# A nanobody on the surface of an SMI1/KNR4 family protein

The surface covered by this nanobody was a patchwork of loops, short strands and helical residues, rich in arginines and aromatic side chains. It belonged to the target, an SMI1/KNR4 family protein from Bacteroidales, possibly just one domain of it.

Target sequence: MKSDYEEIRNLMFKLSHLGVWKFSEEGGFFIGETPYRRTTVWQNTIFPKISMKEVEIMEDEMHRRIAPSYVDFLTSFSNGLRVHRTLSLYGYRYSFKRDAAHNQQPFNLVWINQTEKPRNSTDDMFFIGTYNWDHSYLYVTPDQKVHFCHRWDATSLLTWDSITDMLISEINRIYTLFDDNGMEIDPEHPSIPVI

Starting nanobody: QVQLVESGGGLVQSGDSLRLSCTASGRIFDPDFMGWYRQAPGKRRELVADIFSNGRIYYADSVKGRFTISRDNTKDTVYLQMNSLKPEDTAVYYCNAVVYEEPEHYWGKGTQVTVSS

Backbone model:
């Protein structure tokens, strides 16, 4: 478990040759600065981890429990995650202002579980993230496995045994889609794990 | 500050058509995707359609073949052409936009669509 988080961190820092910005003393990092439109963008983001206090705030707002393995991820490693602007894991947001620090917080975990679930989702599916390509979803089931599904249909198309297994597998796969300069090799190729 | 402004809502009869539009107001705005959600009274907000900057389009099953989403290539405007409207399409329609670098979606204030039988 802890060695898996260390491996994930090492994978995220493989983009360090493109720049690193530690935006928080509590462990927030932007990694891999690349051109994007009229400016630049950071490819990877690790957020400062949160405490059980923030977990409980989200659980109270949602009126449900966060999947235990995702609570462990949020409190032990990162309050969400962004990988090559392709995969986003969601977390706690304390501010909704659009100021200079707005990108130092993840997408809202409460919102994905209350507002944007596929229509055939069930109460035992806990949604944790999306893919930027088509806004397809990742969710955790009571057995703590991770599932991939389309935006419109919660039917599982791919399964990983754990969040850390999913992240190690997906970070490695996503890295094959980008060159050493952090740019997509083929922008027309879908970046989701199942087409 | 960027705001999304919807227009084109109203009261129509079953079988009629409406065209919604959504325009970003303010400074330069270049979202990765835009789309439409709707919320009927007592129901959760549901996705209707999305259009991505790469041209990919998604529709909810309930509107496929009746609704068409499109985007003005020279402006930050998205349209929803709604044909063959049904009473069950009655809802507040919200414009949505996402910029990957910004961790929050942009939302409009909504426009009411009411379809009478």
């Amino acid at each position: 478990m802890k060695s898996d988080y260390e491996e994930i961190r090492n994978l995220m820092f493989k983009l360090s040759h493109l720049g690193v910005w530690k935006f928080s003393e509590e462990g927030g990092f932007f990694i891999g600065e690349t051109p994007y439109r009229r400016t630049t963008v950071w490819q990877n983001t690790i957020f400062p981890k949160i405490s059980m206090k923030e977990v409980e705030i989200m659980e109270d707002e949602m009126h449900r429990r966060i999947a235990p393995s995702y609570v462990d991820f949020l409190t032990s490693f990162s309050n969400g995650l962004r990988v090559h602007r392709t995969l986003s894991l969601y977390g706690y947001r304390y501010s909704f202002k659009r100021d200079a620090a707005h990108n130092q917080q993840p997408f809202n975990l409460v919102w994905i579980n209350q507002t944007e679930k596929p229509r055939n989702s069930t109460d035992d599916m806990f949604f944790i993230g999306t893919y930027n390509w088509d806004h397809s979803y990742l969710y955790v089931t009571p057995d703590q496995k991770v599932h991939f599904c389309h935006r419109w249909d919660a039917t599982s198309l791919l399964t990983w045994d754990s969040i850390t297994d999913m992240l190690i597998s997906e970070i490695n796969r996503i890295y094959t889609l980008f060159d050493d300069n952090g740019m997509e090799i083929d922008p027309e190729h879908p970046s989701i794990p199942v087409i | 500050q960027v705001q999304l402004v919807e227009s084109g809502g109203g009261l129509v009869q079953s079988g009629d058509s409406l065209r919604l539009s959504c325009t970003a107001s303010g400074r330069i705005f270049d979202p990765d995707f835009m789309g439409w959600y709707r919320q009927a009274p007592g129901k959760r907000r549901e996705l209707v359609a999305d259009i991505f900057s790469n041209g990919r389009i998604y529709y909810a099953d309930s509107v496929k073949g009746r609704f068409t989403i499109s985007r003005d290539n020279t402006k930050d405007t998205v349209y929803l052409q709604m044909n063959s409207l049904k009473p069950e399409d009655t809802a507040v329609y919200y414009c949505n936009a996402v910029v990957y670098e910004e961790p929050e979606h942009y939302w409009g204030k909504g426009t009411q669509v009411t379809v009478s039988s």

All structures and binding effects here were computed rather than measured, and may be mistaken. Numbering runs sequentially along each chain and follows no antibody scheme. Substitutions were always in the binder, and each mutant was built from and compared with the reference, the best design up to that point.

## CDR3 and the target's arginines

Introducing p.Glu101Phe/p.Tyr106Lys into the binder greatly decreased its predicted affinity. In CDR3, Glu101 had formed a salt bridge with target Arg85 and rested on target Val41, while Tyr106 lay against target Arg98. The mutant had no reliable pose, so its contacts could not be read. Removing an acid and adding a base plausibly suited these arginines poorly, and the starting design remained the reference.

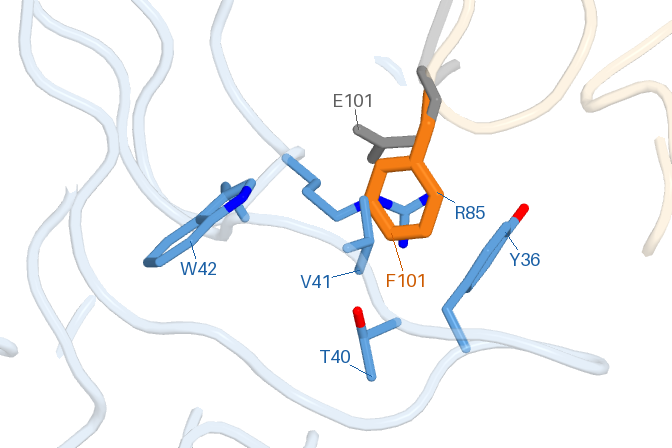
The p.Glu101Phe site, with the mutant overlaid on the earlier pose near target Tyr36, Val41 and Arg85, shows the old side chain in gray, the new in orange and target residues in blue. Each close-up shows one of several predicted models, with close polar atoms joined by dashes; a bond that most other predictions lack is treated as absent in the text.

When p.Glu102Asp was introduced, the predicted verdict was improvement. The shorter CDR3 acid kept the salt bridge to target Arg98 and the packing on target His102, while adding a hydrogen bond to the histidine and packing on the arginine. Nearby, binder Tyr100 gained contact with target Arg82, although binder Pro103 lost some packing. The benefit may have come partly from the loop resettling. This mutant became the reference.

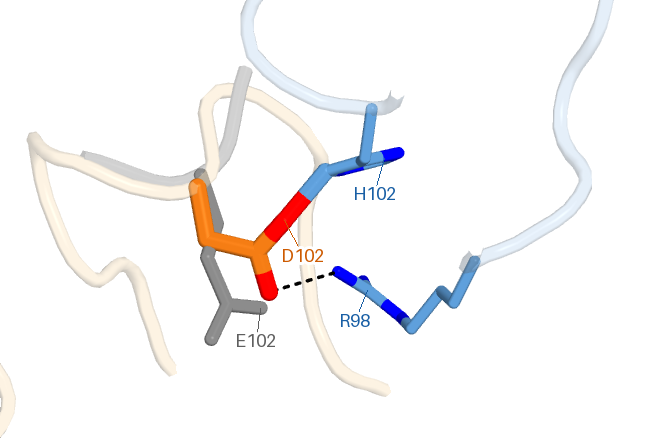
The p.Glu102Asp substitution is shown beside target Arg98 and His102.

By the model's reckoning, p.Tyr58Arg/p.Pro103Phe/p.Glu104Leu made a stronger binder than the reference. In CDR3, Pro103 had packed only on target Phe107. Phenylalanine reached target Phe47, Arg82, Asn103 and Pro106 too, preserving the backbone hydrogen bond to target Arg93. Leu104 traded a salt bridge with that arginine for packing against it. In CDR2, Arg58 stayed on target Trp152 but left target Asp134. Burial of the new ring was an attractive explanation, though it was not tested alone. All three substitutions were carried forward.

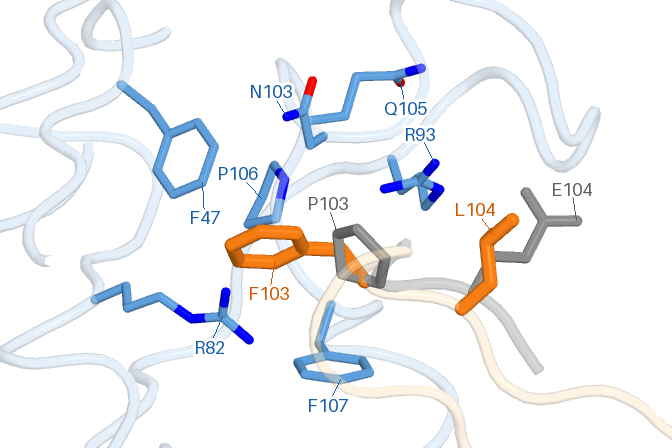
The p.Pro103Phe/p.Glu104Leu substitutions are shown among target Phe47, Arg82, Arg93, Pro106 and Phe107.

## CDR1 and its neighboring loops

Basically, p.Asp30Tyr/p.Arg56Tyr left predicted binding about where it was. Tyr30 in CDR1 still lay against target Arg37, but without the aspartate's salt bridge. Tyr56 in CDR2 packed on target Asp134, which the arginine had only grazed. Either the effects offset each other or both were small, and the reference stood.

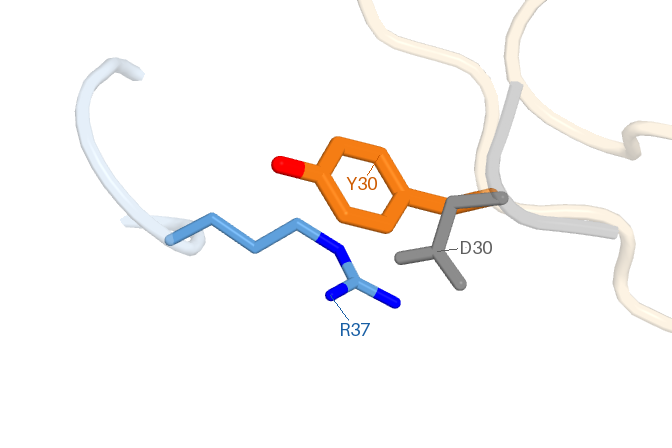
The p.Asp30Tyr substitution is shown next to target Arg37.

Judged against the reference, p.Phe33Tyr/p.Asp102Glu conferred improved predicted binding. Tyr33 in CDR1 kept the packing on target His135 but lost that on target Arg151, and the restored Glu102 still paired with target Arg98. Elsewhere, binder Phe52 and Arg56 settled onto target Trp133, while binder Asp50 lost its salt bridge to target Arg151. The substituted residues' own contacts did not explain the gain, though either acid evidently served at 102. Both substitutions entered the reference.

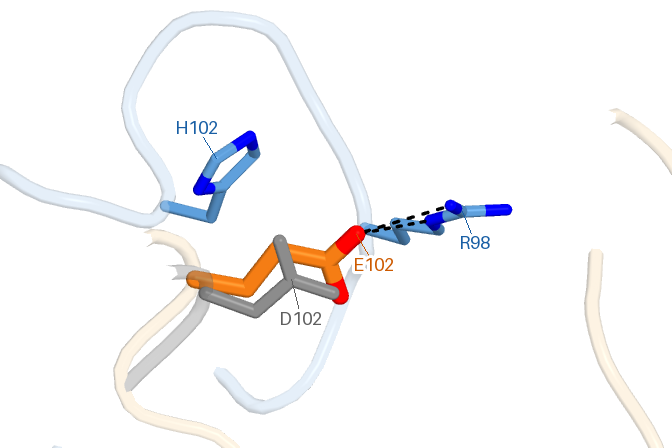
The p.Asp102Glu substitution is shown with target Arg98 and His102.

Introducing p.Asp30Asn/p.Val99Ser lowered the binder's predicted affinity. Neutral Asn30 only brushed target Arg37, where aspartate had made a salt bridge. Ser99 in CDR3 grazed target Phe107, replacing a valine with no stable target contact. Binder Tyr100 also lost a hydrogen bond to the backbone of target Asn132. These losses may have mattered in this background, and the pair was set aside.

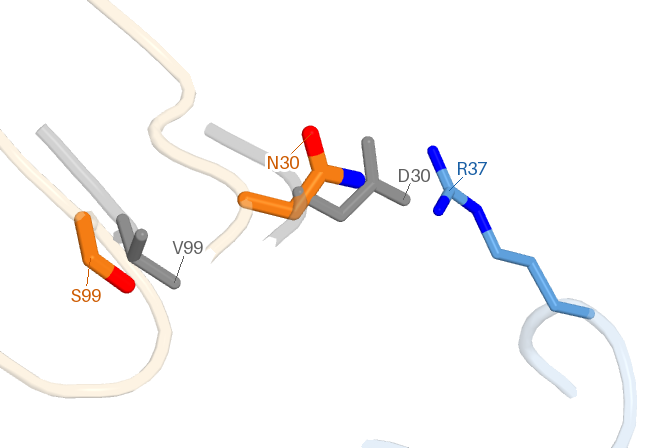
The p.Asp30Asn/p.Val99Ser mutant is shown near target Arg37.

With p.Arg58Tyr/p.Leu104Tyr/p.Tyr106Ile introduced, the predicted verdict was impairment. Tyr58 remained on target Trp152 but lost the arginine's packing and hydrogen bond at target Asp134. Tyr104 lay on target Arg98, leaving the spot on target Arg93 and Phe96 that leucine had occupied, perhaps because the ring fitted less well. Ile106 made no lasting contact, though its predecessor had made little. The reference was unchanged.

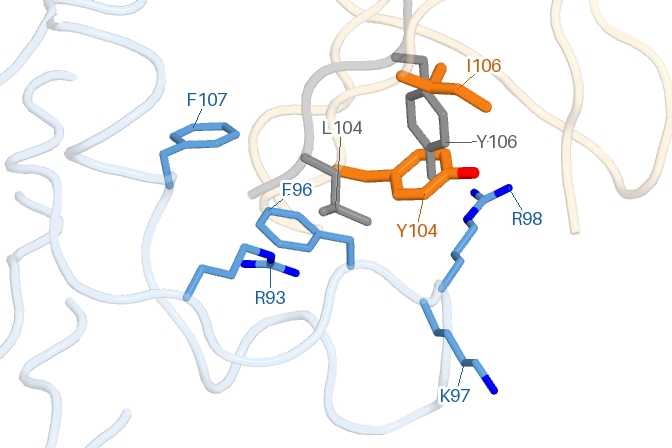
The p.Leu104Tyr/p.Tyr106Ile substitutions are shown near target Arg93, Phe96, Arg98 and Phe107.

The model rated p.Tyr33Leu/p.Met34Asn a stronger binder than the reference. Leu33 packed on target His135 as both aromatic residues had, suggesting that a ring was unnecessary there. Neither residue at position 34 held a steady target contact. Elsewhere, binder Glu46 formed a salt bridge with target Arg119 and binder Asp50 regained its own with target Arg151. The latter had also returned in the previous two mutants, so the gain was probably indirect and not due to that bridge alone. This became the reference.

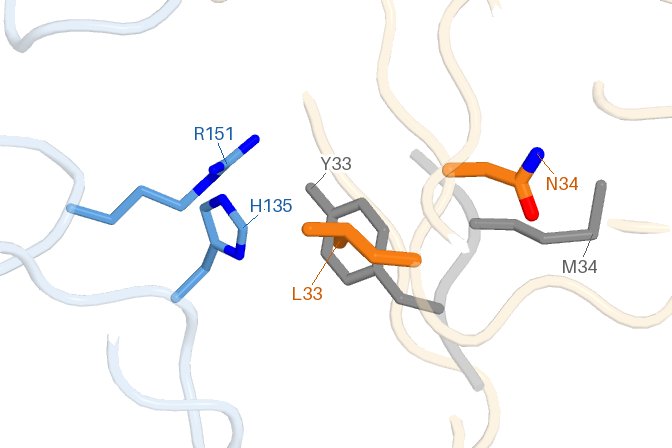
The p.Tyr33Leu/p.Met34Asn substitutions are shown near target His135 and Arg151.

## CDR3, CDR2 and the target surface from Phe107 to Trp152

In essence, p.Tyr100Trp/p.Phe103Ile pushed predicted binding sharply downward. Trp100 stayed on target Phe107 and Asn132 but lost the tyrosine's packing and hydrogen bond with target His135. Ile103 retained most of phenylalanine's partners but no longer reached target Phe47. Both replacements were hydrophobic, which suggested that shape or hydrogen bonding mattered beyond simple greasiness. Neither was kept.

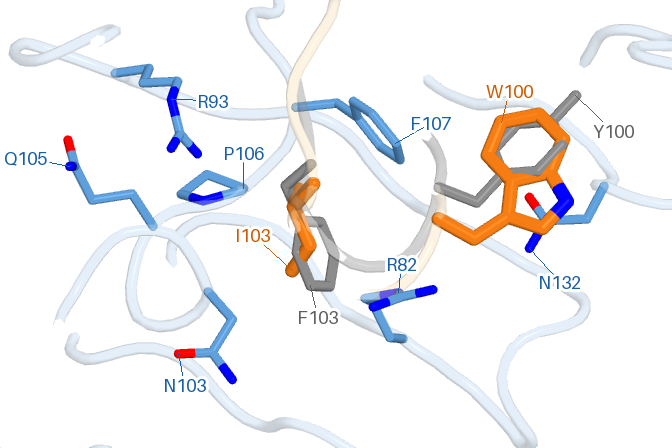
The p.Tyr100Trp/p.Phe103Ile substitutions are shown with target Arg82, Arg93, Phe107 and Asn132.

Compared with the reference, p.Tyr59Arg/p.Glu102Leu/p.Leu104Ile conferred diminished predicted binding. Position 59 in CDR2 only skimmed target Trp152 with either residue. Leu102 still packed on target Arg98 and His102 but could not form the salt bridge. Ile104, branched closer to the backbone than leucine, kept target Arg93 while losing target Phe96 and Arg98. The CDR3 losses seemed the likelier cause, and the reference stayed.

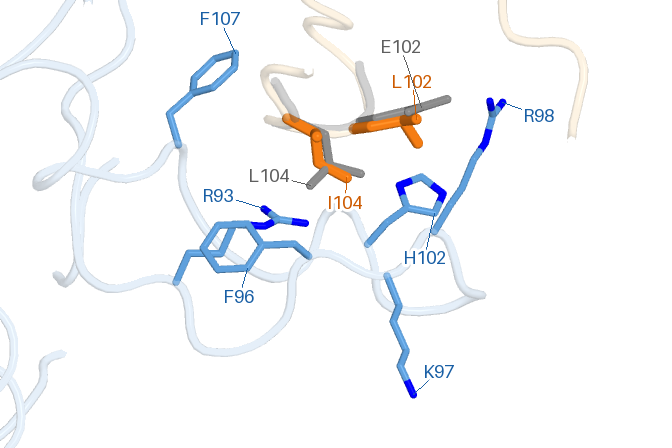
The p.Glu102Leu/p.Leu104Ile substitutions are shown beside target Arg93, Phe96, Arg98 and His102.

Introducing p.Phe52Trp/p.Arg56Thr into CDR2 greatly reduced predicted affinity. Phe52 had packed on target Asp134 and His135, and the larger tryptophan spread onto target Asn132 and Trp133 as well. Thr56 gave up the arginine's packing and hydrogen bond at target Trp133, bonding to target Arg151 instead. The contacts did not readily explain so large a drop, a reminder that touching more need not mean fitting better. The mutant was discarded.

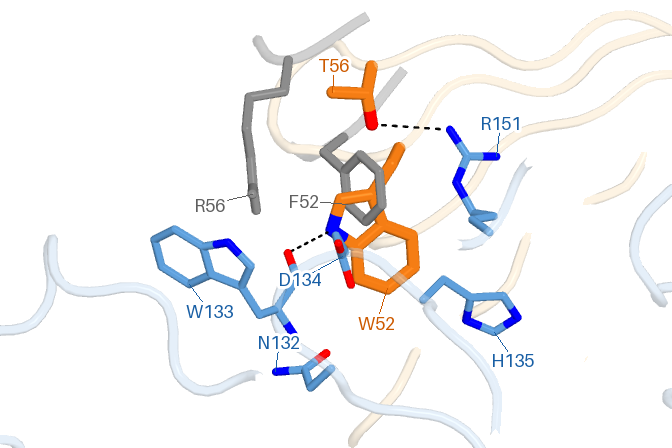
The p.Phe52Trp/p.Arg56Thr substitutions are shown against target Asn132, Trp133, Asp134, His135 and Arg151.

Once p.Tyr59Glu/p.Tyr100Phe/p.Phe103Leu was introduced, the predicted verdict was severe impairment. Glu59 remained marginal at target Trp152, and Leu103 kept all of phenylalanine's partners. Phe100, lacking only the tyrosine hydroxyl, lost target His135, Phe107 and Arg82, retaining just target Asn132. This pointed to the hydroxyl as an anchor, although the other substitutions could have contributed. The reference held.

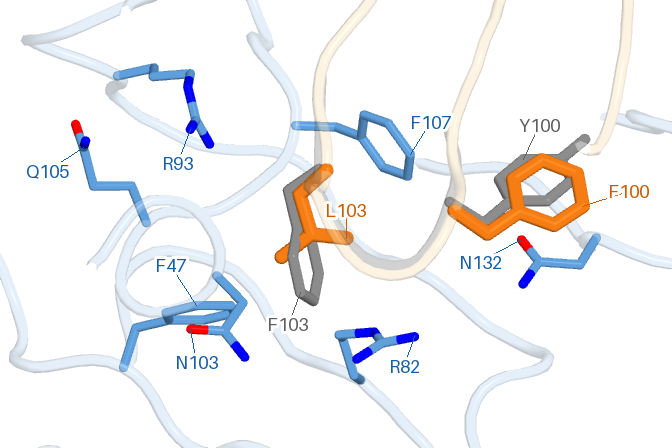
The p.Tyr100Phe/p.Phe103Leu substitutions are shown among target Phe47, Arg82, Phe107 and Asn132.

By the model's estimate, p.Tyr59Asp/p.Glu101Pro was a far weaker binder than the reference. Tyr59 had made little contact, whereas Glu101 had formed salt bridges with target Arg82 and Arg85. As with the earlier replacement of Glu101, no trustworthy pose emerged. Proline removed the charge and may also have distorted the loop. The pair was not retained.

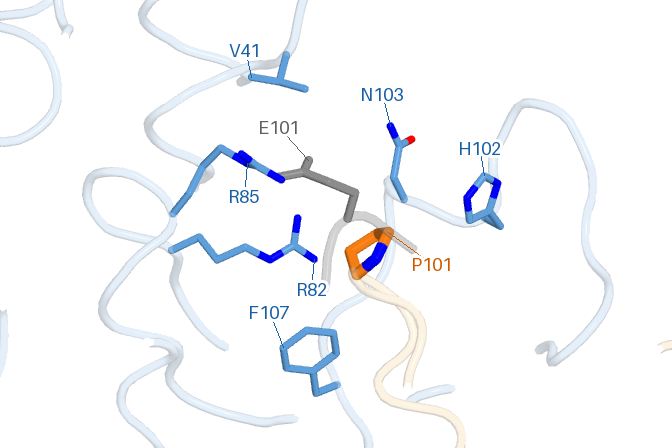
The p.Glu101Pro substitution is shown near target Val41, Arg82 and Arg85.

Basically, p.Tyr100Glu/p.His105Val drove predicted binding steeply down. Glu100 kept a hydrogen bond to target His135 and added a salt bridge with target Arg82, but lost the ring's packing on the histidine. Val105 in CDR3 touched target Phe107 and Trp111, just as histidine had. Some framework contacts also disappeared, including binder Glu46 with target Arg119. A hydrogen bond may not have been enough without the ring at 100, though the valine could have shared the blame. The reference remained.

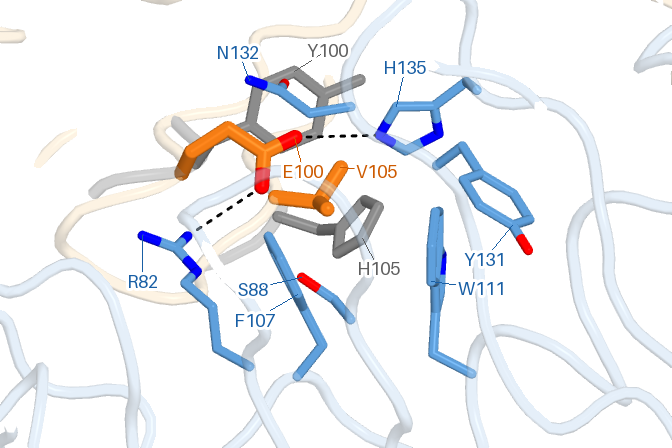
The p.Tyr100Glu/p.His105Val substitutions are shown with target Arg82, Phe107, Trp111 and His135.

## CDR1 between target Arg37 and Arg98

Judged against the reference, p.Ile28Leu conferred essentially no change in predicted binding. Ile28 had only grazed target Arg98, while Leu28 reached it through a backbone hydrogen bond. That bond apparently added little, and the reference kept its isoleucine.

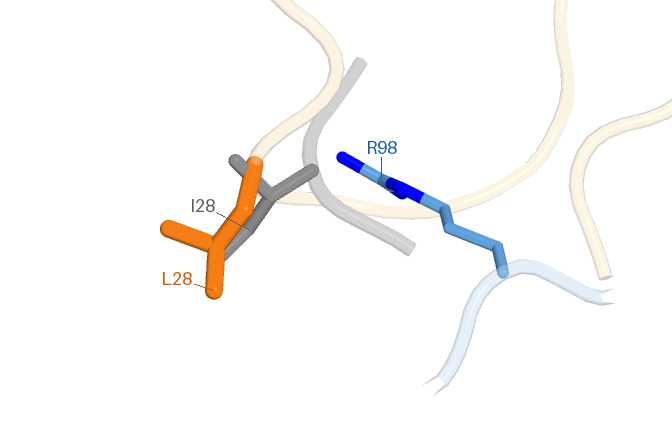
The p.Ile28Leu substitution is shown beside target Arg98.

Introducing p.Ile28Asp/p.Asp30Asn/p.Val99Ser increased the binder's predicted affinity. Asp28 made a backbone hydrogen bond to target Arg98, Asn30 gave up the salt bridge to target Arg37, and position 99 still only skimmed target Phe107. In the framework, binder Arg44 gained a hydrogen bond to the backbone of target Ser121. Leucine had made the same bond at 28 without benefit, so aspartate's charge near the arginine may have helped, although no salt bridge was seen. The other two substitutions had fared worse earlier, but positions 33 and 34 had since changed, so Asp28 could not take sole credit. All three were kept.

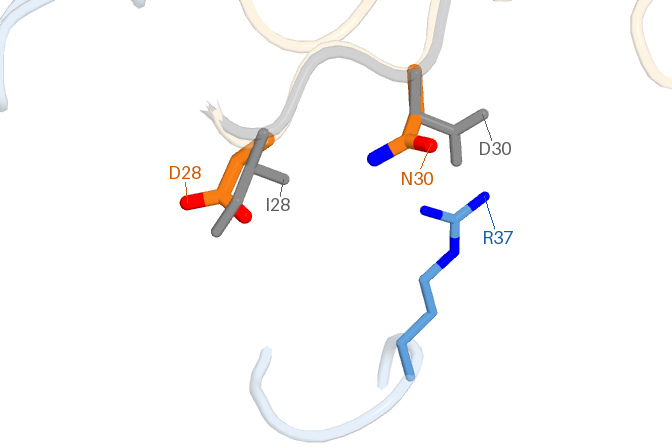
The p.Ile28Asp/p.Asp30Asn substitutions are shown with target Arg37.

## The whole interface

This last mutant was the best design overall, predicted to bind far better than the start and with a confidently modelled interface. It carried p.Ile28Asp/p.Asp30Asn/p.Phe33Leu/p.Met34Asn/p.Tyr58Arg/p.Val99Ser/p.Pro103Phe/p.Glu104Leu, with position 102 back at glutamate.

Final nanobody: QVQLVESGGGLVQSGDSLRLSCTASGRDFNPDLNGWYRQAPGKRRELVADIFSNGRIRYADSVKGRFTISRDNTKDTVYLQMNSLKPEDTAVYYCNAVSYEEFLHYWGKGTQVTVSS

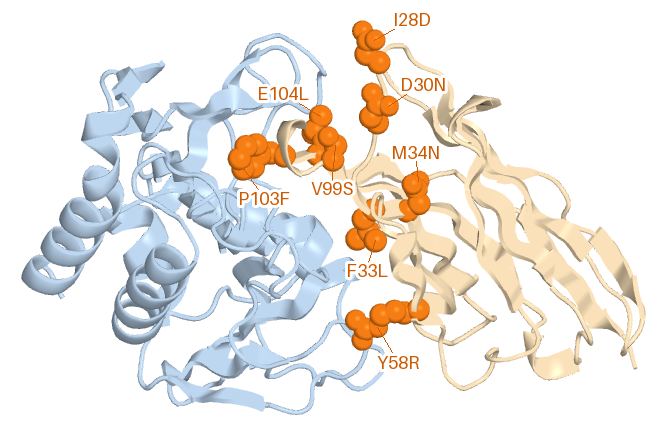
The final complex is shown with the target in pale blue, the binder in pale orange and side chains that differ from the start as orange spheres.

The predictions favored an interface carried by CDR3, though most evidence came from combined substitutions. They favored acids at binder position 101, facing target Arg82 and Arg85, and at 102, facing target Arg98. Around these they preferred tyrosine at 100 against target His135, phenylalanine at 103 between target Phe47 and Phe107, and leucine at 104 on target Arg93 and Phe96.

Support came from binder Leu33 on target His135, binder Phe52, Arg56 and Arg58 along target Trp133, Asp134 and Trp152, and binder Glu46 and Asp50 paired with target Arg119 and Arg151. The salt bridge from position 30 appeared dispensable, and an acid at 28 was possibly useful. The predictions argued against removing the charge at 101 or 102, replacing Tyr100 even with another aromatic, swapping Phe103 or Leu104 for other hydrophobic shapes, and enlarging Phe52 while shortening Arg56.